The surface this binder covers is a mostly helical face of a DUF86 domain-containing protein from Actinomycetes. It is rich in Asp and Glu, with a small greasy patch of Ala, Met, Leu and Val set among the acids. The binder is a nanobody, which reaches this face with its three CDR loops. Both chains are numbered sequentially from their first residue.

Target sequence: MSRTEPELLRTALLHLDFIDEYASMDLEQSVVVDAIALRLAGMIDALSGLPAPVLDDLFGEDWSAMRGLRNRIAHGYHLVAPEVLRITVIEELPDVREIIESRLRTS

Starting nanobody sequence: EVQLVESGGGLVQAGGSLGLSCSASGLSRSIRRMGWYRQAPGKQREFVARISYSGRTDYADTVKGRFTISRDNAKNTVYLQMNSLKPEDTAVYYCSSKGIAGPEYWGQGTLVTVSS

This is the structural model for those sequences.
């Protein structure tokens, strides 16, 4: 049975909650950065279960960049610079969370 | 291609005000972080203000209380209202835009000159 849109969105939020917890730790430690990367991949994987029109509405052209990040993590997280992951967490994921939460309020 | 076009720069007296705008074209939507940086002659480019897609703002300490960033997501446009201008605000102001997990784009800049 296919997972519903709310189920996929809540799964993505679960990964974001773990990322928020890990971000309070020492981001200079590779184990913390690796944990964040795996949770980012999990969040993007959950979102990838959504229909293409929904993904386009939520993220537009940024969705392809997000999938690219997930693929680099999956094929070797050393292919993703740690600074890119830190910038994503600090500057970009709050917007992702707000987009997902807003969608859940209207679905 | 993605283009950022700044406007509104000019000459203004100290204590005055000036509004900058930056329009983004070549994008299919408005879910990007937008921001302003500035570079005075002989200095490094420095952060001025940024606004997230959802409207959260952040400012450099040197401009807090004097500058206000805002955005119109329908127009892919970001604005910088600059009040109580000082000669040290003289710089080329650059608009920036960054999507989620994507590249950062920059405008060509608009000159602001604040005379004493």
């Amino acid at each position: 049975m296919s997972r519903t849109e709310p189920e996929l969105l809540r799964t993505a939020l679960l990964h974001l909650d773990f990322i928020d917890e890990y971000a309070s730790m020492d981001l200079e430690q590779s184990v913390v950065v690796d944990a964040i990367a795996l949770r980012l991949a999990g969040m993007i994987d959950a979102l990838s279960g959504l229909p293409a029109p929904v993904l386009d509405d939520l993220f537009g052209e940024d969705w392809s960049a997000m999938r690219g990040l997930r693929n680099r993590i999956a094929h070797g997280y050393h292919l993703v610079a740690p600074e890119v992951l830190r910038i994503t967490v600090i500057e970009e994921l709050p917007d992702v969370r707000e987009i997902i939460e807003s969608r859940l309020r209207t679905s | 291609e993605v283009q950022l076009v700044e406007s509104g720069g000019g000459l203004v007296q100290a204590g005055g005000s000036l509004g900058l705008s930056c329009s983004a074209s070549g994008l299919s939507r408005s879910i990007r972080r937008m921001g302003w940086y500035r570079q005075a002659p002989g200095k490094q480019r420095e952060f001025v203000a940024r606004i997230s897609y959802s409207g959260r703002t952040d400012y450099a300490d040197t401009v807090k209380g004097r500058f206000t960033i805002s955005r119109d997501n329908a127009k892919n446009t970001v604005y910088l209202q600059m009040n109580s201008l000082k000669p040290e605000d003289t710089a080329v102001y650059y608009c920036s835009s960054k999507g989620i997990a994507g590249p950062e784009y920059w405008g060509q800049g608009t000159l602001v000159t604040v005379s004493s």

Nothing described here has been made or assayed: the structures are computed, and so is every effect on binding.

In the starting design, CDR1 places Arg32 against the target's Glu61 and Asp62, and Arg33 against Glu91. CDR2 meets Asp95 through Tyr53, Ser54 and Arg56. In CDR3, Lys98 pairs with Glu92, while Ile100 and Ala101 cover the greasy patch around Met66.

## R33T, S54M and I100V

Once R33T, S54M and I100V are adopted together, the binder is predicted to bind the target far more loosely, so the starting design stays the best so far. Arg33 had a salt bridge with Glu91, Ser54 hydrogen bonds to Asp95, and Ile100 packing on Asp62, Met66 and Val96. The variant has no reliable predicted pose, so its new contacts are unknown. Losing the charge opposite Glu91 may contribute, but three substitutions arrive at once and none can be singled out.

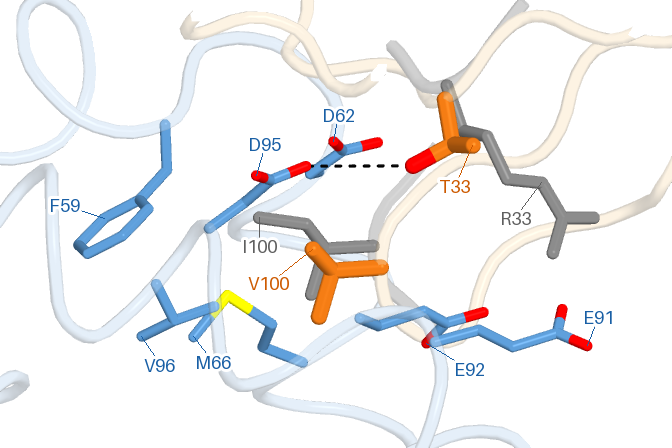
R33T and I100V near target residues Phe59, Asp62, Met66, Glu91, Glu92, Asp95 and Val96, with old side chains gray, new ones orange and target residues blue. Each close-up shows one of several predicted models, with close polar atoms joined by dashes; the discussion ignores those that don't recur across predictions.

## R33I

Against the best design so far, the R33I variant is predicted to underperform by a wide margin, and it is not kept. This is the CDR1 position that pairs with the target's Glu91. Isoleucine is uncharged and cannot form that salt bridge, which probably hurts in this sequence context. The prediction settles on no dependable placement, so what Ile33 would touch instead remains open.

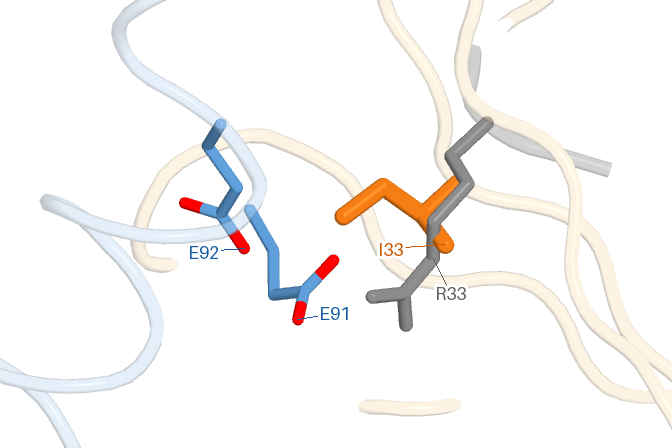
R33I beside target residues Glu91 and Glu92.

## R29K, R56S and A101P

Checked in silico, R29K, R56S and A101P together look like a severe downgrade, and the best design so far is unchanged. Arg29 only grazes Phe59 and Gly60. Arg56 packs on Pro94 and pairs with Asp95, and Ala101 sits on Ala65, Met66 and Leu69 while its backbone hydrogen-bonds to Glu92. Proline is bulkier and more rigid than alanine, a plausible problem at such a close contact, though the set does not isolate it. The interface is not confidently modelled.

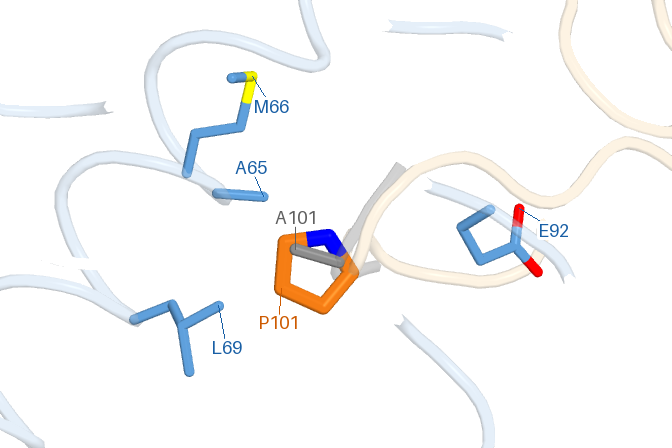
A101P near target residues Ala65, Met66, Leu69 and Glu92.

## S52I, Y53F and S54K

Seemingly, the affinity of the S52I, Y53F and S54K variant is lower than that of the best design so far, which remains in place. All three lie in CDR2. Residue 52 grazes Asp95 before and after. Phe53 packs on Asp95, Glu98 and Ile99 but loses the backbone hydrogen bond to Asp95. Lys54 gives up Ser54's hydrogen bonds to Asp95 for a salt bridge with Glu98, and Arg56 loses its contacts with Pro94 and Asp95. Lys54 also comes near the target's Arg105, and that like charge may offset some of the gain.

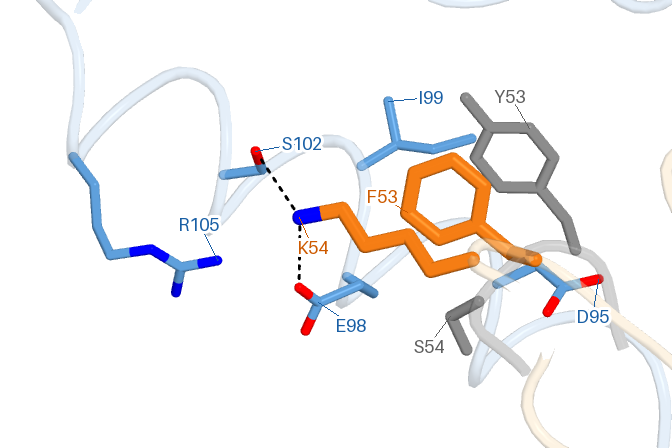
Y53F and S54K near target residues Asp95, Glu98, Ile99, Ser102 and Arg105.

## R33E, Y53F and S54H

Once R33E, Y53F and S54H are in place, the binder is expected to hold the target far more loosely, and the set is dropped. Arg33 had paired with Glu91, while Tyr53 and Ser54 held Asp95. Glu33 would put a negative charge where the target is already negative, so repulsion is a likely contributor. The other two changes cannot be judged separately, and no trustworthy pose shows where they end up.

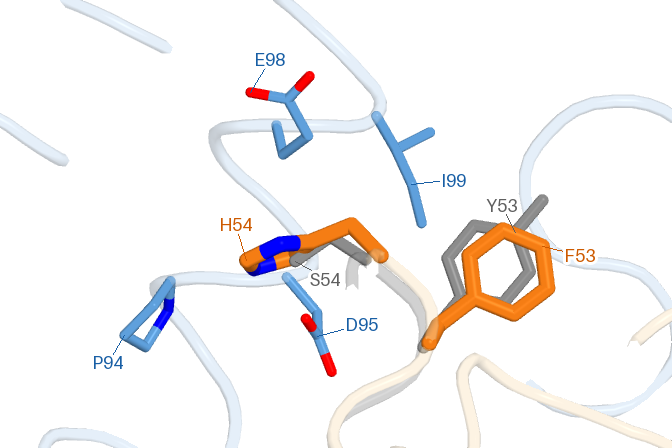
Y53F and S54H, with the variant laid onto the earlier design's pose, near target residues Pro94, Asp95, Glu98 and Ile99.

## S28G

Against the best design so far, S28G is predicted to outperform it, and becomes the new best. Residue 28, in CDR1, only brushes Glu61 either way. The visible changes are next door: the Arg29 side chain now hydrogen-bonds to the backbone of Asp56 and packs on Asp57, and its backbone bonds to that of Glu61. Ile100 loses its backbone hydrogen bond to Asp62. Glycine's small size and flexibility may let the loop settle closer to these residues.

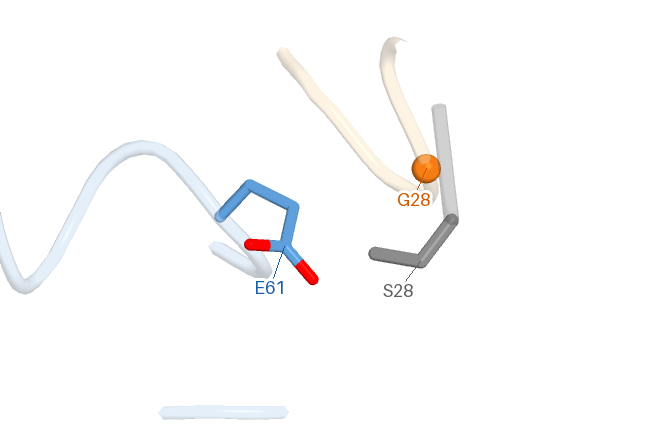
S28G beside target residue Glu61.

## I100L

Checked in silico, I100L looks like a large downgrade, so the S28G design stays. Ile100 of CDR3 packs on Asp62, Met66 and Val96. Leucine is equally greasy and has the same number of atoms, but it branches at a different point, which suggests that shape matters here as well as greasiness. How Leu100 would sit is not predicted with any confidence.

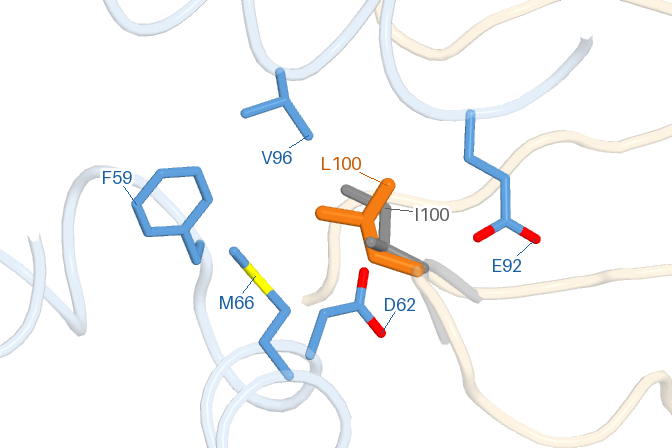
I100L near target residues Phe59, Asp62, Met66, Glu92 and Val96.

## R29I, Y53H and G99S

Seemingly, the affinity of the R29I, Y53H and G99S variant is far lower than that of the best design so far, and none of the three is retained. Arg29 was bonded to the backbone of Asp56 and Asp57, Tyr53 held Asp95 through its backbone, and Gly99 lay lightly against Asp62 and Glu92. The variant's binding mode is unresolved, and the contacts cannot show which change is responsible.

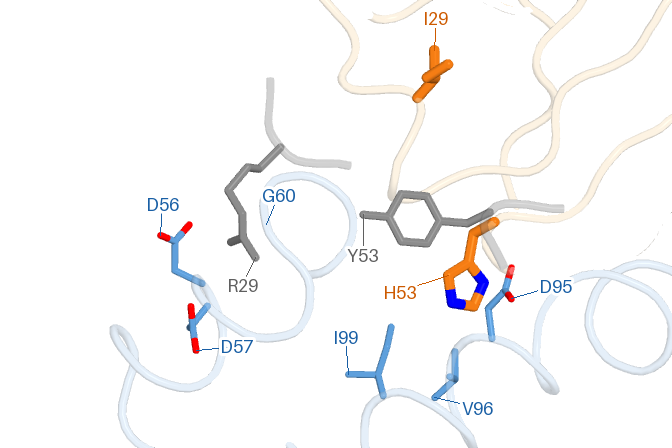
R29I and Y53H, with the variant laid onto the earlier design's pose, near target residues Asp56, Asp57, Gly60, Asp95, Val96 and Ile99.

## R29K and I31R

Once R29K and I31R are adopted, the binder is predicted to bind the target more tightly, and both are carried forward. Lys29 forms a salt bridge with Asp56 and keeps a backbone hydrogen bond to Glu61. Ile31 had packed on Phe59, Asp95 and Ile99; Arg31 retains only Ile99. The backbone of Ile100 regains its bond to Asp62, while Ser54 loses its backbone bond to Asp95. Added positive charge near so many acids may help, but the pair is not separated.

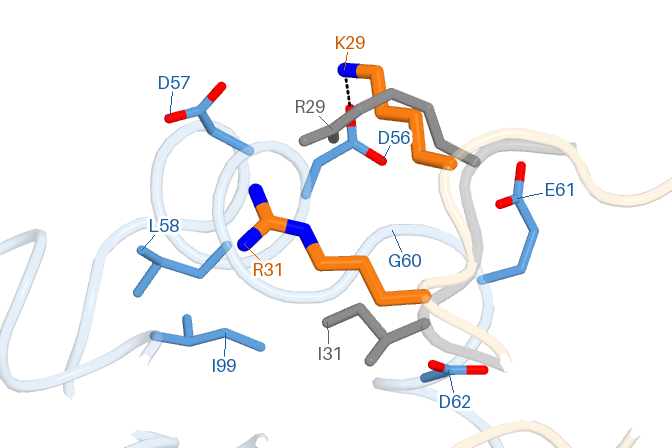
R29K and I31R near target residues Asp56, Asp57, Leu58, Gly60, Glu61, Asp62 and Ile99.

## K98R

Against the best design so far, K98R is predicted to underperform, and Lys98 stays. Both side chains are positive, and both pack on and form a salt bridge with the target's Glu92. The listed contacts therefore do not explain the loss.

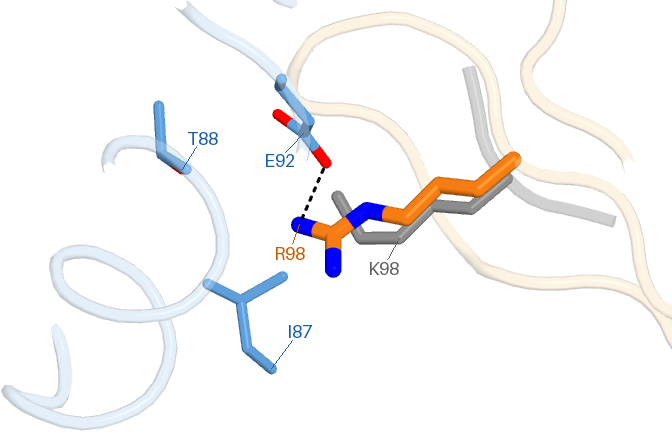
K98R near target residues Ile87, Thr88 and Glu92.

## G28T

Checked in silico, G28T looks like a wash, and Gly28 stays in the best design so far. Thr28 merely skims Glu61, as glycine did. The one gain is a backbone hydrogen bond from Arg31 to Asp62, which brings no clear predicted benefit.

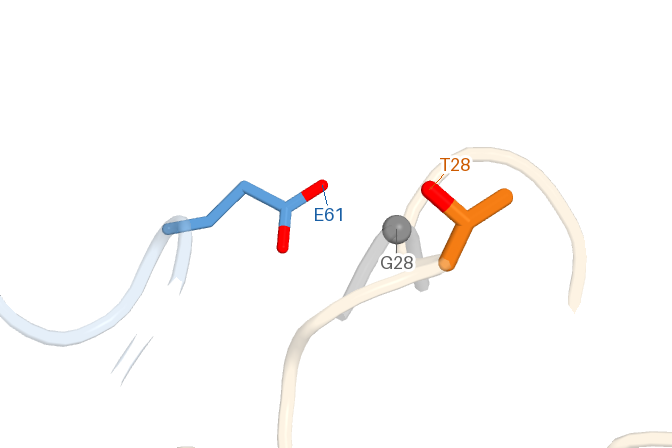
G28T beside target residue Glu61.

## K29F, R33I and Y53I

Seemingly, the affinity of the K29F, R33I and Y53I variant is higher than that of the best design so far, and it takes over as the new best. Phe29 gives up Lys29's contacts with Asp56 and Glu61 and makes no steady ones. Ile33 trades the Glu91 salt bridge for packing on Glu92. Ile53 packs on Asp95 and bonds to it through its backbone, and Ser54's backbone bond to Asp95 returns. Arg31 now bonds to the backbone of Leu58 and packs on Phe59, but leaves Ile99, and Ser30 loses its bond to Asp62. The firmer hold on Asp95 may help. R33I fared badly alone in the starting design, so its effect appears to depend on context.

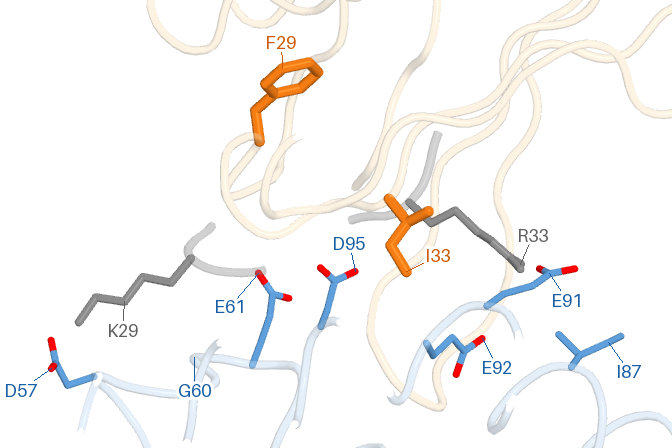
K29F and R33I near target residues Asp57, Gly60, Glu61, Ile87, Glu91, Glu92 and Asp95.

## A101G

Once A101G is made, the binder is predicted to bind far more loosely, and Ala101 is kept. Its methyl group packs on Ala65, Met66 and Leu69, and its backbone bonds to Glu92. Glycine removes that methyl and adds flexibility, a likely reason for the loss. No believable pose emerges to show more.

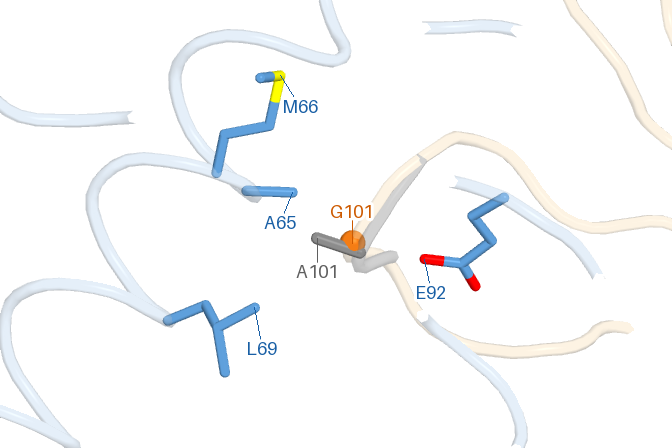
A101G near target residues Ala65, Met66, Leu69 and Glu92.

## S54R

Against the best design so far, S54R is predicted to underperform, and Ser54 remains. Arg54 keeps the backbone hydrogen bond to Asp95 and adds packing on Glu98, yet no salt bridge appears. On contacts alone this should not be worse, so the cause is unclear.

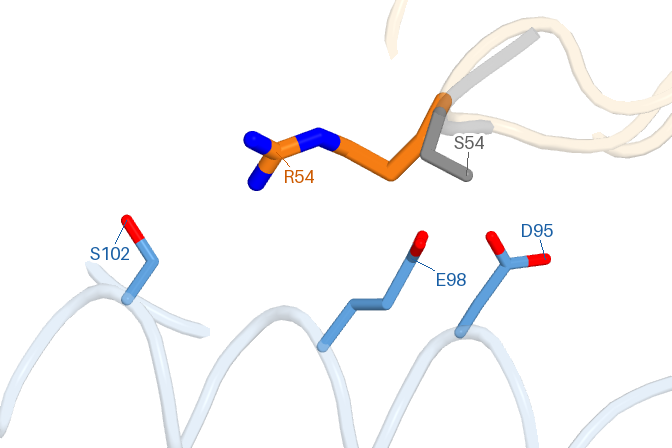
S54R near target residues Asp95, Glu98 and Ser102.

## R31I, R50Y and I100H

Checked in silico, R31I, R50Y and I100H together look like a major downgrade, and the best design so far is untouched. Arg31 was bonded to the backbone of Asp57 and Leu58, Arg50 of CDR2 formed a salt bridge with Glu91, and Ile100 covered Met66 and Val96. The set removes two positive charges facing an acidic surface, which may weaken it, though the shares are unknown. The replacements have no settled position.

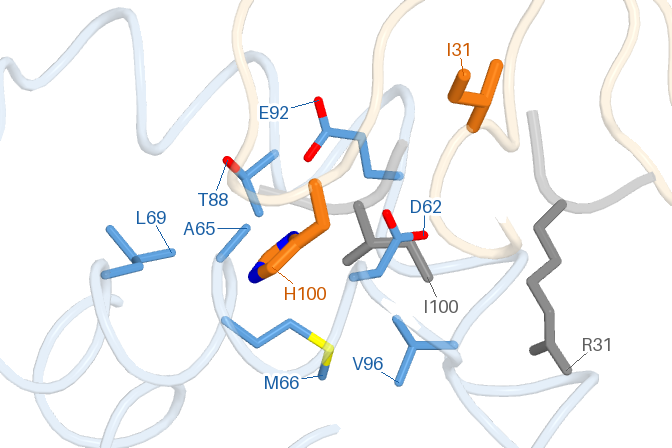
R31I and I100H, with the variant laid onto the earlier design's pose, near target residues Asp62, Ala65, Met66, Leu69, Thr88, Glu92 and Val96.

## G28T, S54T and K98R

Seemingly, the affinity of the G28T, S54T and K98R variant is about the same as that of the best design so far, which is retained. Thr28 brushes Glu61. Thr54 keeps the backbone bond to Asp95, adds another hydrogen bond to it and packs on Glu98. Arg98 preserves the salt bridges with Glu91 and Glu92 and also packs on Ile87. These apparent gains bring no clear overall benefit, and the contacts do not say why.

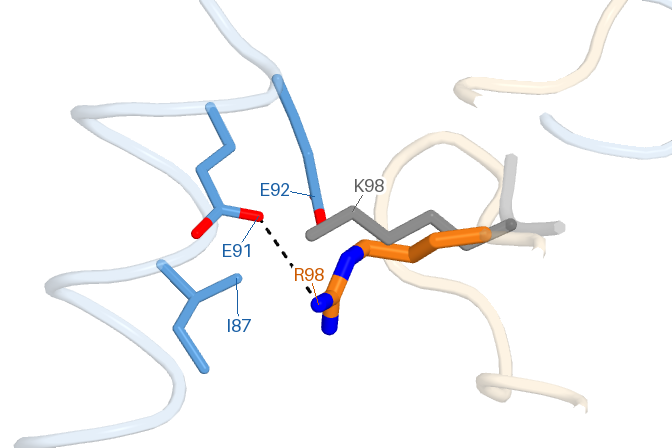
K98R near target residues Ile87, Glu91 and Glu92.

## R50K and G102F

Once R50K and G102F are introduced, the binder is predicted to bind far more loosely, and neither is kept. Arg50 packs on and pairs with Glu91; Gly102, in CDR3, just reaches Ala65. Lysine keeps the positive charge, so the much larger phenylalanine is a reasonable suspect, but the two were not tried apart. The complex is not predicted confidently.

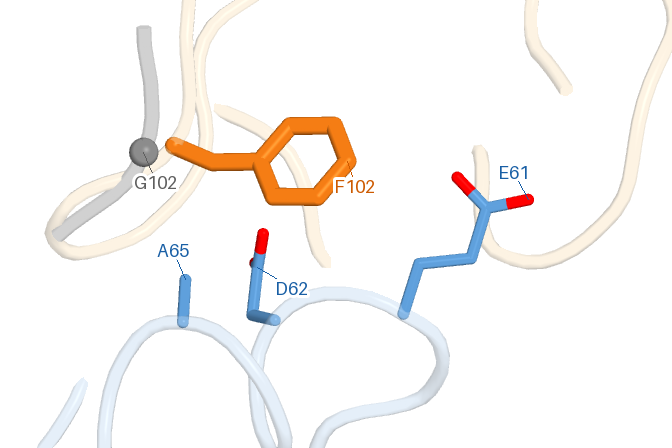
G102F near target residues Glu61, Asp62 and Ala65.

## G28T, S54T and T57I

Against the best design so far, the G28T, S54T and T57I variant is predicted to outperform it, and becomes the new best. Thr28 touches Glu61 lightly. Thr54 keeps its backbone bond to Asp95, gains a further hydrogen bond there and packs on Asp95 and Glu98. Residue 57, in CDR2, has no steady target contact before or after. Threonine's hydroxyl and methyl suit this polar edge and may help, but any contribution from Ile57 is not explained by contacts.

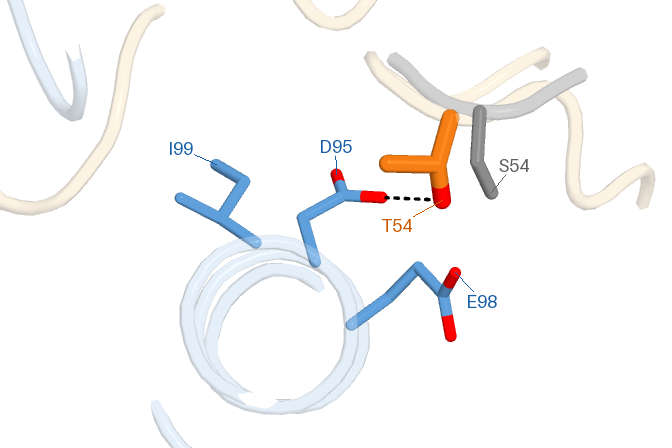
S54T near target residues Asp95, Glu98 and Ile99.

This last variant is the best overall, and is predicted to bind far better than the starting design.

Final nanobody sequence: EVQLVESGGGLVQAGGSLGLSCSASGLTFSRRIMGWYRQAPGKQREFVARISITGRIDYADTVKGRFTISRDNAKNTVYLQMNSLKPEDTAVYYCSSKGIAGPEYWGQGTLVTVSS

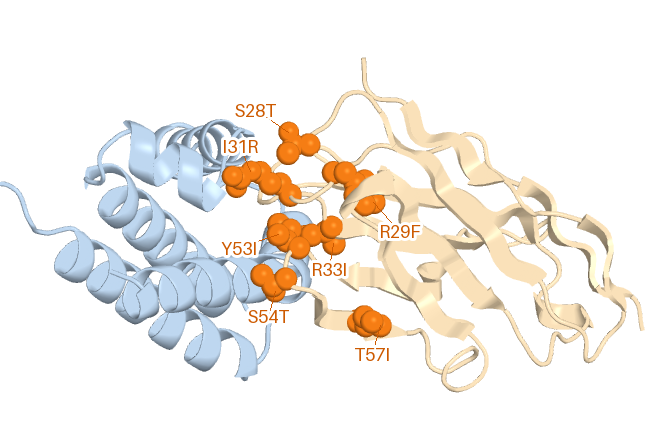
The whole final complex, with the target pale blue, the binder pale orange and the side chains that differ from the start shown as orange spheres.

## What this target wants from a binder

The predictions favor a CDR3 that keeps Ile100 and Ala101 on the greasy patch of Ala65, Met66, Leu69 and Val96. Leucine at 100 and glycine at 101 each cost a great deal alone, and the other replacements there appeared only in failing sets. Beside them, a positive residue at 98 suits Glu91 and Glu92; lysine is the safer choice, since arginine was worse alone and neutral in combination.

In CDR2, Arg50 is worth keeping opposite Glu91, although its replacements were never tested singly. Position 54 favors a small polar residue beside Asp95: serine served well, and threonine is in the final design, while arginine alone and lysine within a set did worse. Isoleucine at 53 belongs to an improved set, but its own share is unknown.

In CDR1, arginine at 31 comes with improvement, though never in isolation. Position 33 depends on its surroundings: isoleucine failed in the starting design yet sits in the final one. Glutamate there, facing Glu91, is best avoided, as is bulk at 102, with the caution that each was seen only in a combined set.